Scientist: The target is the bacterial addiction module toxin RelE: MLWVASAKKDLMDMPGDVRDTFGYALHLAQIGGKHVQAKPMKGFGSADVVEIVEDSKGDTFRAVYTVRFQERIYVLHCFQKKSTQGIRTPKPDMDKIHERLKWAERHAKGMTE

The starting binder is a nanobody: QVQLVESGGGMVQPGGSLRLSCAASGFTFSDYSMSWVRRAPGKGPEWVSYISRNGKIIIYADSVKGRFTISRDNAKNTLYLQMNSLKPEDTALYYCARVLLPPFEEADYWGQGTQVTVSS

Predicted starting complex, target first:
């Protein structure tokens, strides 16, 4: 499992119940499983980018990771989404996911080449 | 001020059982996930088991599944590890760890450990 940019620190700053759920979901993904709350993100292809969503005390939290690149997952972005923003990922968070996915793809190619 | 004190280790024959305890103080125990970690002679640390804050998520290393049971009592600030069907390979110093990033990614406090020795 590889953590891209601030993803690990951002997850560690979340409420304990959210950290429990996301930590477990990421562990399952690393060993080849999938958490029941995990689903593909739209706009990335169904198999490449996955999100896990957890609500805590009226707030919604998300962790976004790649499906395994060269036998590992990359945790791209962990963030809070306020309930007033609807179901869509905010543009700043979507931009981070796209940028960090490009980095993860290059890093995985460097690992094989 | 954070203290984790392991106990219940000892010498047992193969096939025997031990129950480890970890007494926690200096923090709100129920706010933290916990794990057991062991260090065998000449080896690095190995995660044994994890339990979430409310006990609903439990994970075991493959080497101990079906033989070890993790539990916690938040009212008594105590973590437990029931070890059954012990093997010589289970010989190690066993540590209680306070988890920051579940299940096995980050811990910030460890006890001094309790020795488990399995030999005939």
């Amino acid at each position: 499992m590889l953590w891209v940019a601030s993803a690990k620190k951002d997850l560690m700053d979340m409420p304990g119940d959210v950290r429990d759920t996301f930590g477990y979901a990421l562990h399952l993904a690393q060993i080849g499983g999938k958490h029941v709350q995990a689903k593909p993100m739209k706009g990335f292809g169904s198999a490449d980018v996955v999100e896990i969503v957890e609500d805590s005390k009226g707030d919604t939290f998300r962790a976004v990771y790649t499906v395994r690149f060269q036998e590992r997952i990359y945790v791209l972005h962990c963030f809070q989404k306020k309930s007033t923003q609807g179901i869509r990922t905010p543009k700043p968070d979507m931009d981070k996911i796209h940028e960090r996915l490009k980095w993860a793809e290059r890093h995985a190619k460097g690992m094989t080449e | 001020q954070v203290q984790l004190v392991e106990s219940g280790g000892g010498m047992v024959q193969p096939g025997g059982s031990l129950r480890l305890s970890c007494a926690a103080s200096g923090f709100t125990f129920s706010d933290y996930s916990m794990s057991w970690v062991r260090r065998a002679p000449g080896k690095g640390p190995e995660w044994v088991s994890y339990i979430s804050r409310n006990g609903k998520i439990i994970i075991y290393a493959d080497s101990v599944k079906g033989r070890f049971t993790i539990s916690r009592d938040n009212a008594k600030n105590t973590l437990y590890l029931q070890m059954n069907s012990l093997k010589p390979e289970d010989t190690a110093l066993y540590y209680c760890a306070r988890v920051l990033l579940p299940p096995f990614e980050e811990a910030d406090y460890w006890g001094q450990g309790t020795q488990v020795t399995v030999s005939s």

Where do the two meet?

Colleague: Mostly on a helical surface near the target's N-terminus. Numbering runs sequentially along each chain, with no antibody scheme. The binder's Ser33 in CDR1 and Arg53 in CDR2 engage target Asp20, while Ile57 and Ile59 in CDR2 rest against target Tyr24. CDR3 covers target Trp3, Lys8, Leu11 and Met12 and extends to Arg19, Asp20 and His27. All structures and changes in binding here are computed predictions, unconfirmed by measurement.

Scientist: What does Arg53Phe do in CDR2?

Colleague: It is expected to reduce affinity. Arg53 lies against target Gly16 and forms a salt bridge with Asp20. Phenylalanine cannot supply that charge pairing, which may be the cost, though the variant has no reliable modelled placement. The starting design remains the parent sequence, the one each new swap is made on.

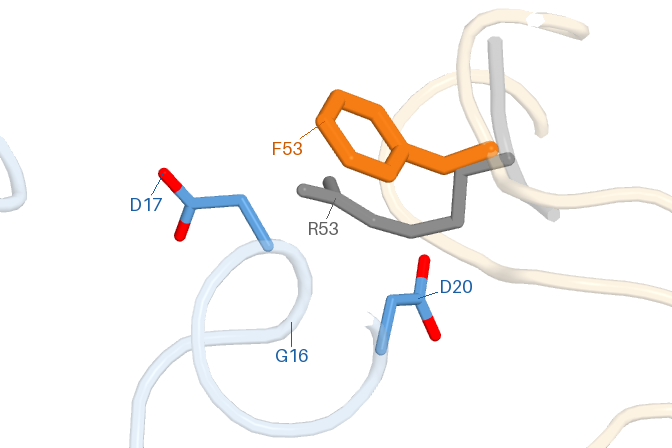
Arg53Phe near target Gly16, Asp17 and Asp20, with the old side chain gray, the new one orange and target residues blue. The close-ups each come from a single predicted structure, whose polar contacts are dashed; the description keeps to bonds found in a majority of the models.

Scientist: And Pro102Glu, in CDR3?

Colleague: That swap is predicted to destabilize the complex, so proline stays. Pro102 sits against target Arg19 and Asp20. Glutamate could loosen the loop or bring negative charge too near Asp20, but its position is too uncertain to tell.

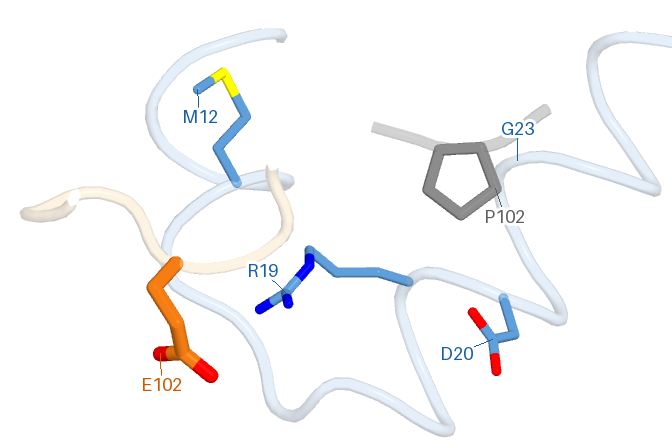
Pro102Glu laid onto the earlier design's pose, with target Met12, Arg19, Asp20 and Gly23.

Scientist: How does Ile57Tyr fare in CDR2?

Colleague: It is expected to enhance affinity greatly. Isoleucine contacts only target Tyr24, whereas tyrosine spreads across Asp20, Thr21 and Tyr24 and hydrogen-bonds to His35. The broad ring probably covers helix surface that the shorter, branched side chain cannot reach. This variant becomes the parent sequence.

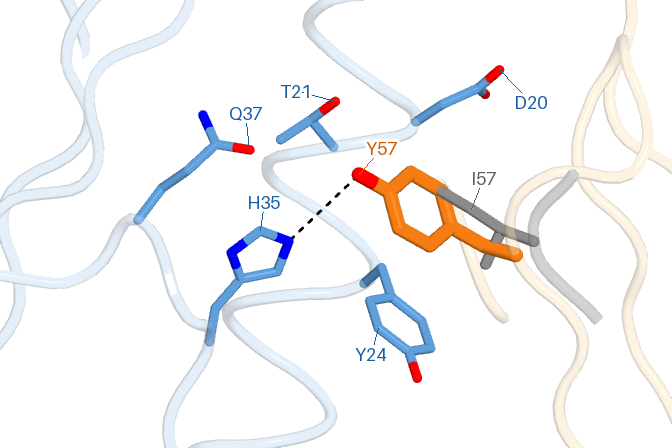
Ile57Tyr with target Asp20, Thr21, Tyr24, His35 and Gln37.

Scientist: What about Pro102Glu on this new background?

Colleague: Here it is predicted to destabilize the complex severely, and it is dropped. Glutamate gives up proline's contacts with target Arg19 and Asp20 and lies against Met1 instead. Farther along CDR3, Glu105 loses a hydrogen bond to target Trp3, and Glu106 loses its packing and salt bridge with target Lys8. That suggests the proline helps position the rest of the loop.

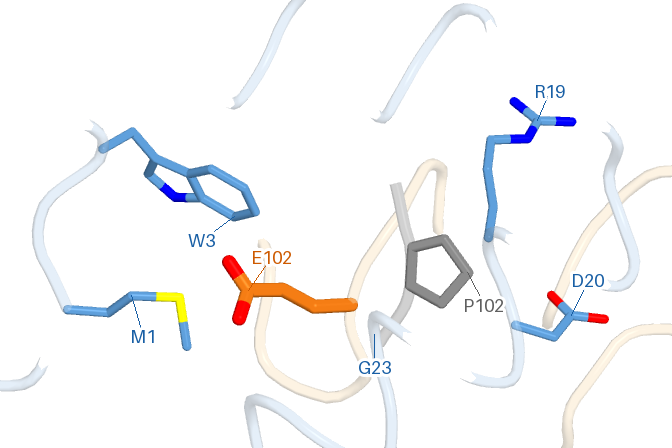
Pro102Glu with target Met1, Trp3, Arg19, Asp20 and Gly23.

Scientist: What happens next door with Pro103Gly?

Colleague: The swap is expected to reduce affinity, so it is not kept. Pro103 rests on target Gly23 and His27, while glycine only grazes Met1, His27 and Gln30. The binder shifts, bringing its Phe104 against target Ile31 but losing the links from its Ser52, Glu105 and Glu106 to target Asp20, Trp3 and Lys8, respectively. Trading the most constrained residue for the most flexible may leave CDR3 too loose.

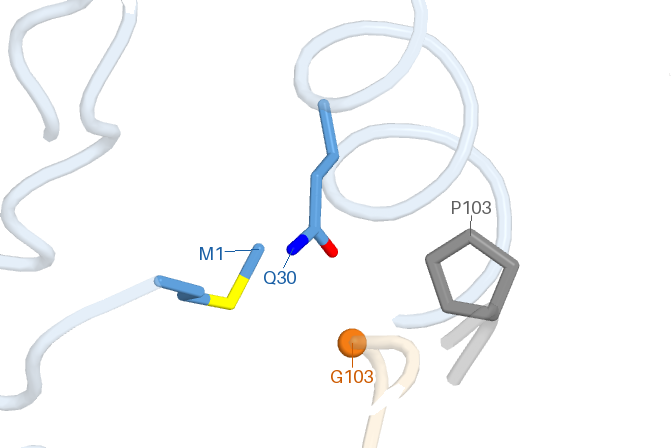
Pro103Gly with target Met1 and Gln30, the old binder laid onto the new pose.

Scientist: And Ser33Asn, over in CDR1?

Colleague: Predicted affinity is essentially unchanged. Serine's hydrogen bond to target Asp20 gives way to a glancing contact, and the binder's Pro103 and Glu106 stop packing against target His27 and Lys8. The contacts don't explain why these losses cost so little. The parent sequence keeps serine.

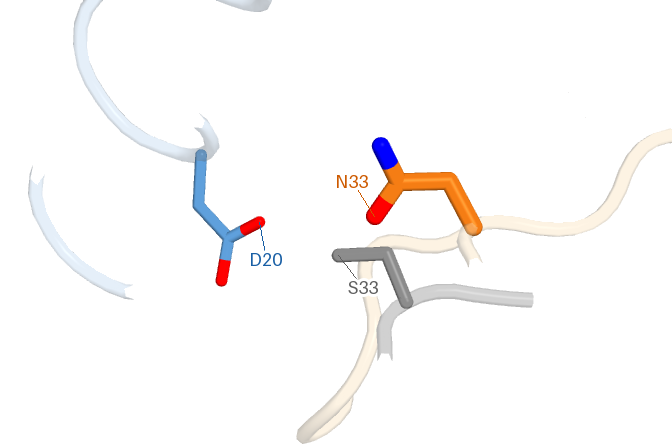
Ser33Asn beside target Asp20.

Scientist: What does Glu105Ser do in CDR3?

Colleague: It is predicted to stabilize the complex. Glu105 packs against and hydrogen-bonds to target Trp3, whereas serine makes no lasting contact with the target. The binder settles differently: its Pro102 now meets target Met1 and forms a backbone hydrogen bond to Trp3, and its Phe104 lies on target Gly23. In exchange, binder Pro103 leaves target His27, and binder Glu106 loses its packing and salt bridge with Lys8. The benefit seems indirect, perhaps because a smaller side chain lets the loop seat better. The parent sequence now carries both Ile57Tyr and Glu105Ser.

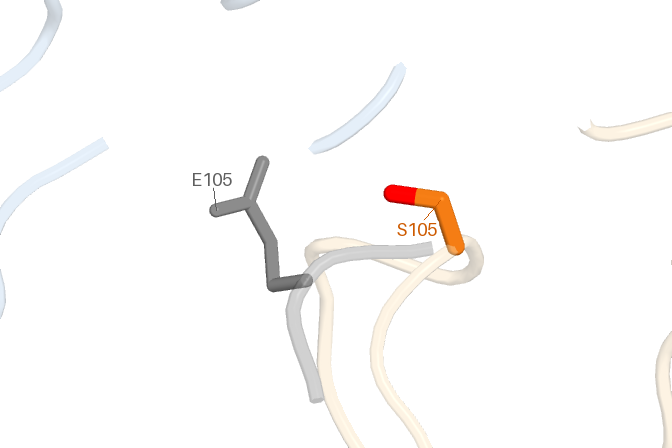
Glu105Ser, the old binder laid onto the new pose, with no target residue near enough to draw.

Scientist: Back in CDR2, how does Arg53Leu compare?

Colleague: It is expected to reduce affinity, and arginine stays. Leucine still contacts target Gly16 and Asp20, and its backbone hydrogen-bonds to Asp20. Missing are arginine's salt bridge to Asp20 and its hydrogen bond to the Gly16 backbone. Together with Arg53Phe, this suggests that the polar interactions are worth more than hydrophobic bulk, even with the like charge of target Arg19 nearby.

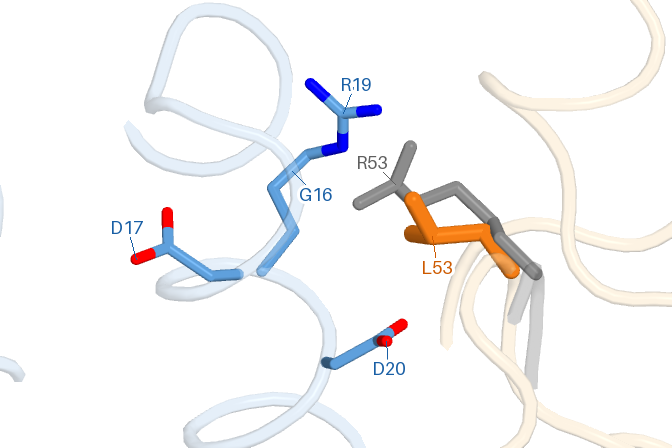
Arg53Leu with target Gly16, Asp17, Arg19 and Asp20.

Scientist: And the adjacent swap, Ser52Lys?

Colleague: The complex is predicted to be strongly destabilized, so the parent sequence stands. Ser52 tucks against target Asp20. Lysine might look like a partner for that acid, but the variant has no dependable binding arrangement. A long side chain may simply not fit, though there are no contacts to confirm it.

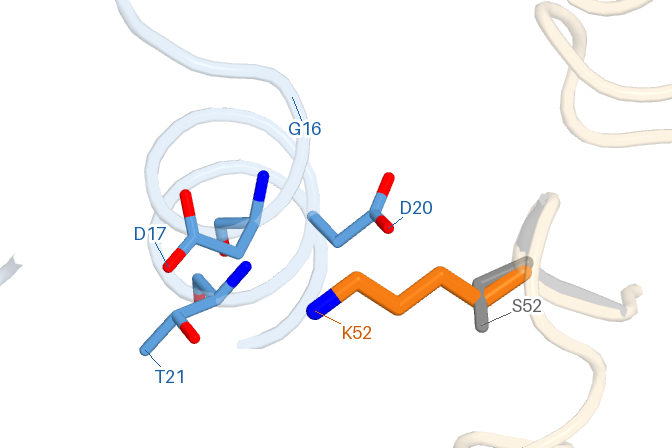
Ser52Lys laid onto the earlier design's pose, with target Gly16, Asp17, Asp20 and Thr21.

Scientist: What comes of Leu101Trp in CDR3?

Colleague: It is expected to reduce affinity sharply and is set aside. Leu101 nestles among target Trp3, Lys8, Leu11 and Met12, but tryptophan retains only Leu11 and Met12. Its loop neighbors suffer too: Leu100 leaves target Met12, Pro102 loses its hydrogen bond to target Trp3, and Phe104 leaves target Gly23. The rigid indole is probably too large for this mostly hydrophobic patch.

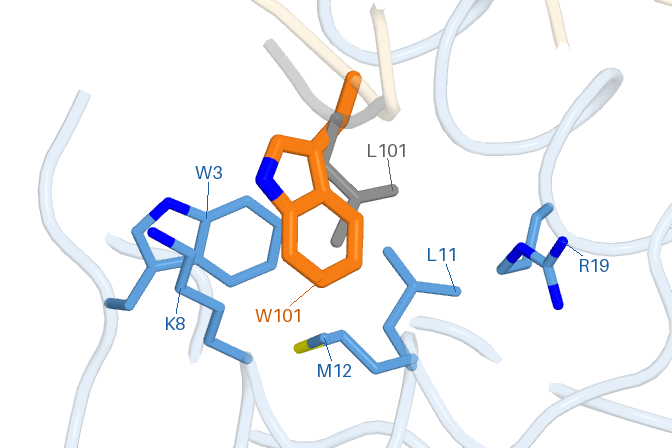
Leu101Trp with target Trp3, Lys8, Leu11, Met12 and Arg19.

Scientist: How about Ser33Phe in CDR1?

Colleague: This variant is predicted to destabilize the complex greatly, so serine remains. In the current parent sequence, Ser33 only brushes target Asp20. Phenylalanine presses against it, and the binder moves. Binder Tyr50 and Phe104 pick up target His27 and Met12, but Leu100 loses target Met12 and Leu101 loses target Trp3 and Lys8. Since asparagine is tolerated on the earlier background, the likely problem is the ring's bulk displacing CDR3.

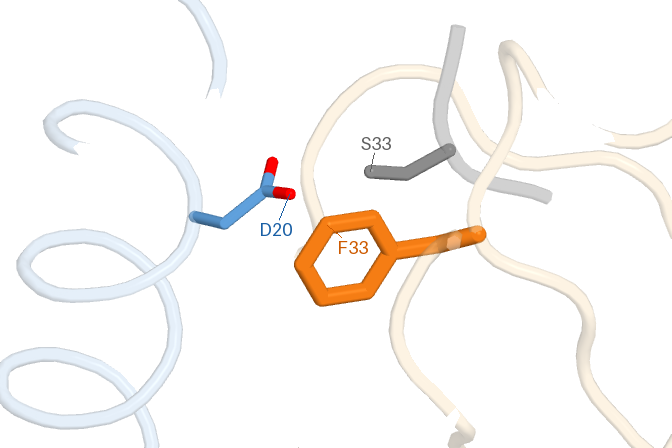
Ser33Phe beside target Asp20.

Scientist: What is the prediction for Pro103Asn?

Colleague: It is expected to reduce affinity and is not carried forward. Proline and asparagine both merely skim target Gln30, so the differences lie elsewhere. Binder Glu106 regains its salt bridge with target Lys8, but Leu101 comes away from target Lys8 and Leu11, and Pro102 from target Met1. A residue with little contact of its own can apparently matter by holding its neighbors in place.

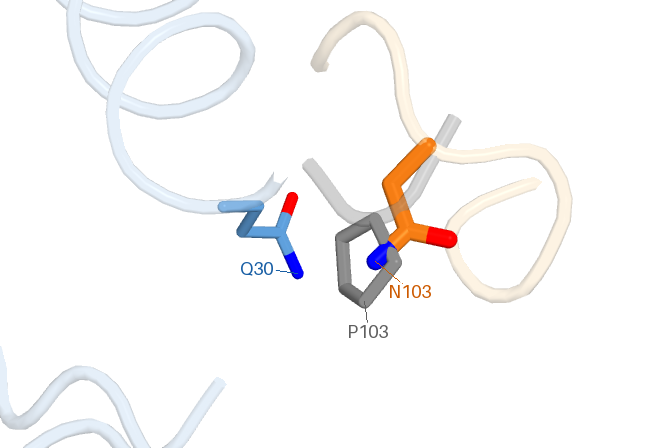
Pro103Asn beside target Gln30.

Scientist: And Leu101Ser?

Colleague: A large reduction in affinity is expected, and leucine stays. Serine keeps target Met12 but no longer reaches Trp3, Lys8 or Leu11. Binder Leu100 loses target Met12, while Pro102 moves onto it and gives up Met1 and the hydrogen bond to Trp3. The salt bridge from binder Glu106 to target Lys8 returns, evidently without compensating. Read alongside tryptophan, this points to a need for a medium-sized hydrophobic side chain.

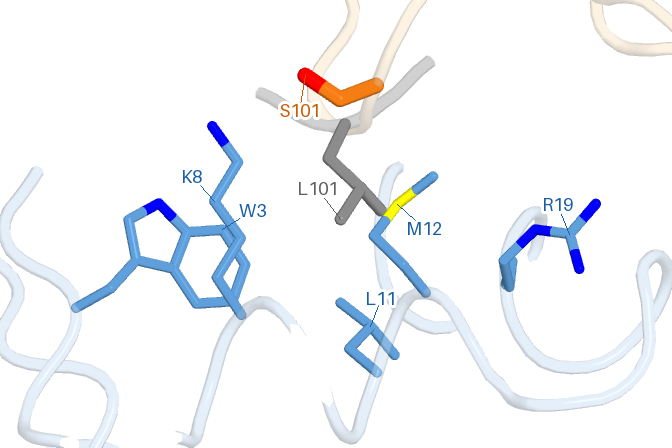
Leu101Ser with target Trp3, Lys8, Leu11, Met12 and Arg19.

Scientist: How does Pro103Thr turn out?

Colleague: It is predicted to destabilize the complex, leaving the parent sequence as it is. Proline's light touch on target Gln30 becomes an equally light one on Met1 and Trp3. Binder Leu101 loses target Trp3, and Pro102 loses both target Met1 and its hydrogen bond to Trp3. Glycine, asparagine and threonine all lack proline's ring, so backbone restraint is a plausible common explanation.

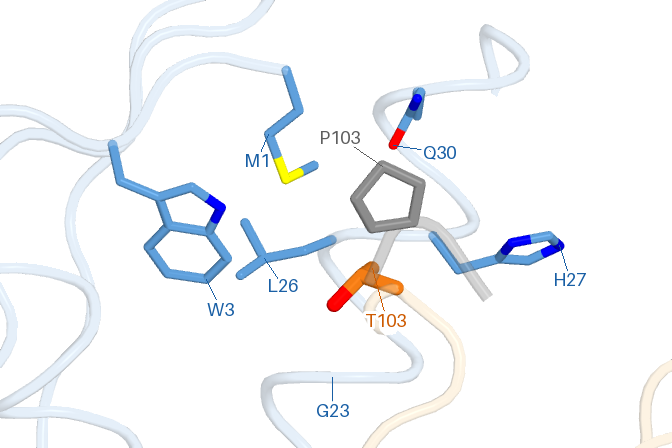
Pro103Thr with target Met1, Trp3, Gly23, Leu26, His27 and Gln30.

Scientist: What about Phe104Leu, one step along CDR3?

Colleague: That is expected to reduce affinity substantially, so phenylalanine is retained. Phe104 spans target Gly23 and His27. Leucine holds only His27, and binder Leu101 also slips off target Trp3. Glycine has no side chain and leaves an open patch on a helix, which a flat ring probably covers better than a branched chain can.

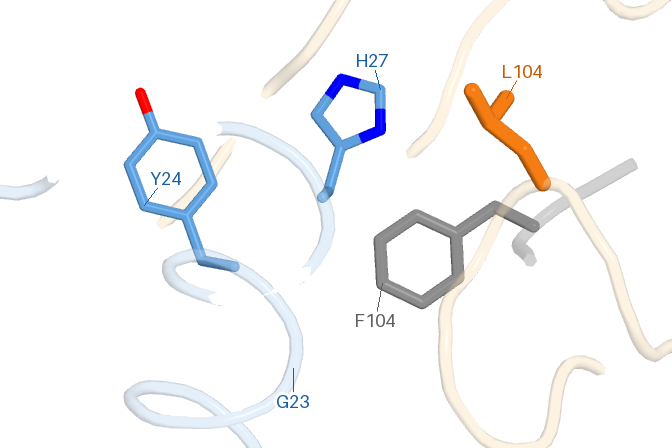
Phe104Leu with target Gly23, Tyr24 and His27.

Scientist: What does Pro102Phe do?

Colleague: The swap is predicted to destabilize the complex and is not adopted. Phenylalanine keeps proline's contacts with target Met1 and Gly23 but loses the packing and backbone hydrogen bond with Trp3. Binder Pro103 gains target Gly23 and His27, and Tyr57 gains a hydrogen bond to target His35, yet Leu100 and Phe104 lose target Met12 and Gly23, respectively. As with glutamate, the loop seems to fit less well without this proline.

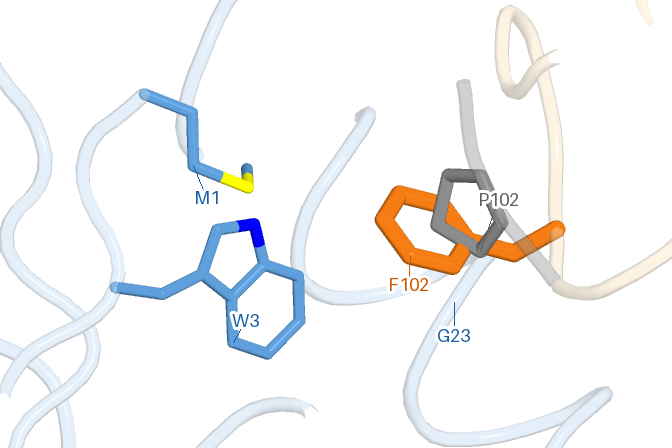
Pro102Phe with target Met1, Trp3 and Gly23, the old binder laid onto the new pose.

Scientist: And Tyr57Met in CDR2?

Colleague: It is expected to reduce affinity, so tyrosine stays. In the current parent sequence, Tyr57 lies across target Asp20, Thr21 and Tyr24 and hydrogen-bonds to Thr21. Methionine reaches the same residues without that bond. It removes both the hydroxyl and the aromatic ring, so this swap alone cannot say which matters.

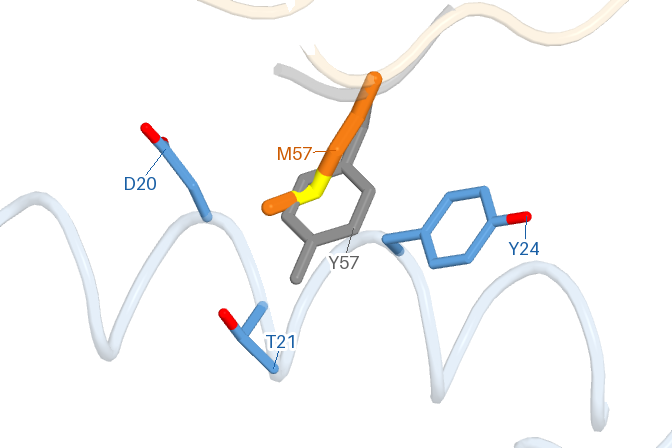
Tyr57Met with target Asp20, Thr21 and Tyr24.

Scientist: How does Phe104His fare?

Colleague: It is predicted to destabilize the complex, and the parent sequence is unchanged. Histidine loses target Gly23 and scarcely reaches His27. Binder Ser33 regains its hydrogen bond to target Asp20, and Arg53 is no longer close to target Arg19, but Leu101 and Pro102 lose their packing on target Trp3 and Met1, respectively. The predicted penalty is milder than leucine's, so a flat ring may help, with histidine's too small or polar to replace phenylalanine's.

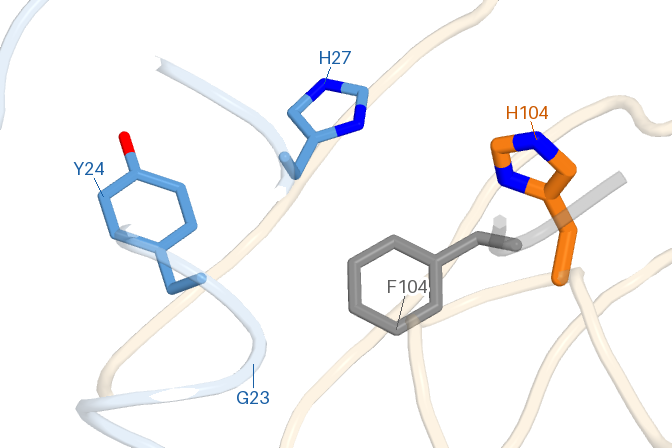
Phe104His with target Gly23, Tyr24 and His27.

Scientist: What happens with Tyr57Phe?

Colleague: Affinity is expected to stay about the same, and tyrosine is kept. Phenylalanine covers target Asp20, Thr21 and Tyr24 without the hydrogen bond, while binder Pro102 adds a contact with target Leu26. The hydroxyl therefore looks dispensable. Since isoleucine and methionine both fare worse than tyrosine, the aromatic ring is probably what counts.

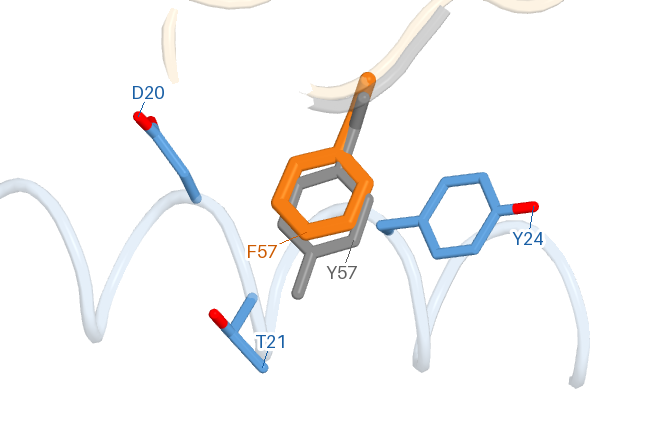
Tyr57Phe with target Asp20, Thr21 and Tyr24.

Scientist: Which design comes out best overall?

Colleague: The one carrying Ile57Tyr and Glu105Ser. Together they are expected to enhance affinity greatly over the start, with moderate confidence in the modelled interface. Its sequence is: QVQLVESGGGMVQPGGSLRLSCAASGFTFSDYSMSWVRRAPGKGPEWVSYISRNGKYIIYADSVKGRFTISRDNAKNTLYLQMNSLKPEDTALYYCARVLLPPFSEADYWGQGTQVTVSS

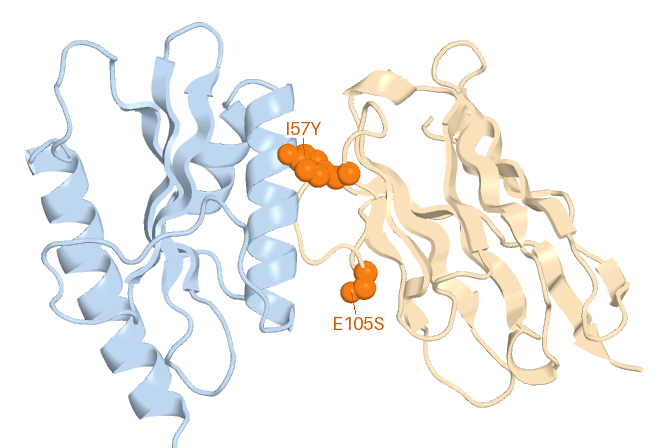
The whole final complex, with the target pale blue, the binder pale orange and the side chains that differ from the start as orange spheres.

Scientist: So what does this target want from a binder?

Colleague: Around target Asp20, the predictions favor arginine at binder position 53 for the salt bridge, a small residue such as serine at 52, and serine or asparagine at 33. They favor tyrosine or phenylalanine at 57, lying across target Asp20, Thr21 and Tyr24. Binder Ile59 and framework Trp47 also rest on target His27, though no swap tests them.

In CDR3, they favor leucine at 101 for the patch formed by target Trp3, Lys8, Leu11 and Met12, with the untested Leu100 alongside. Prolines at 102 and 103 appear to shape the loop, phenylalanine at 104 covers target Gly23 and His27, and serine is preferred to glutamate at 105.

The predictions argue against hydrophobic replacements for Arg53, long or bulky side chains at 33 and 52, and replacing either proline. They also disfavor a much larger or a small polar residue at 101, an aliphatic one at 57 or 104, and histidine at 104. A new contact elsewhere is not expected to make up for pulling Leu101 away from its patch.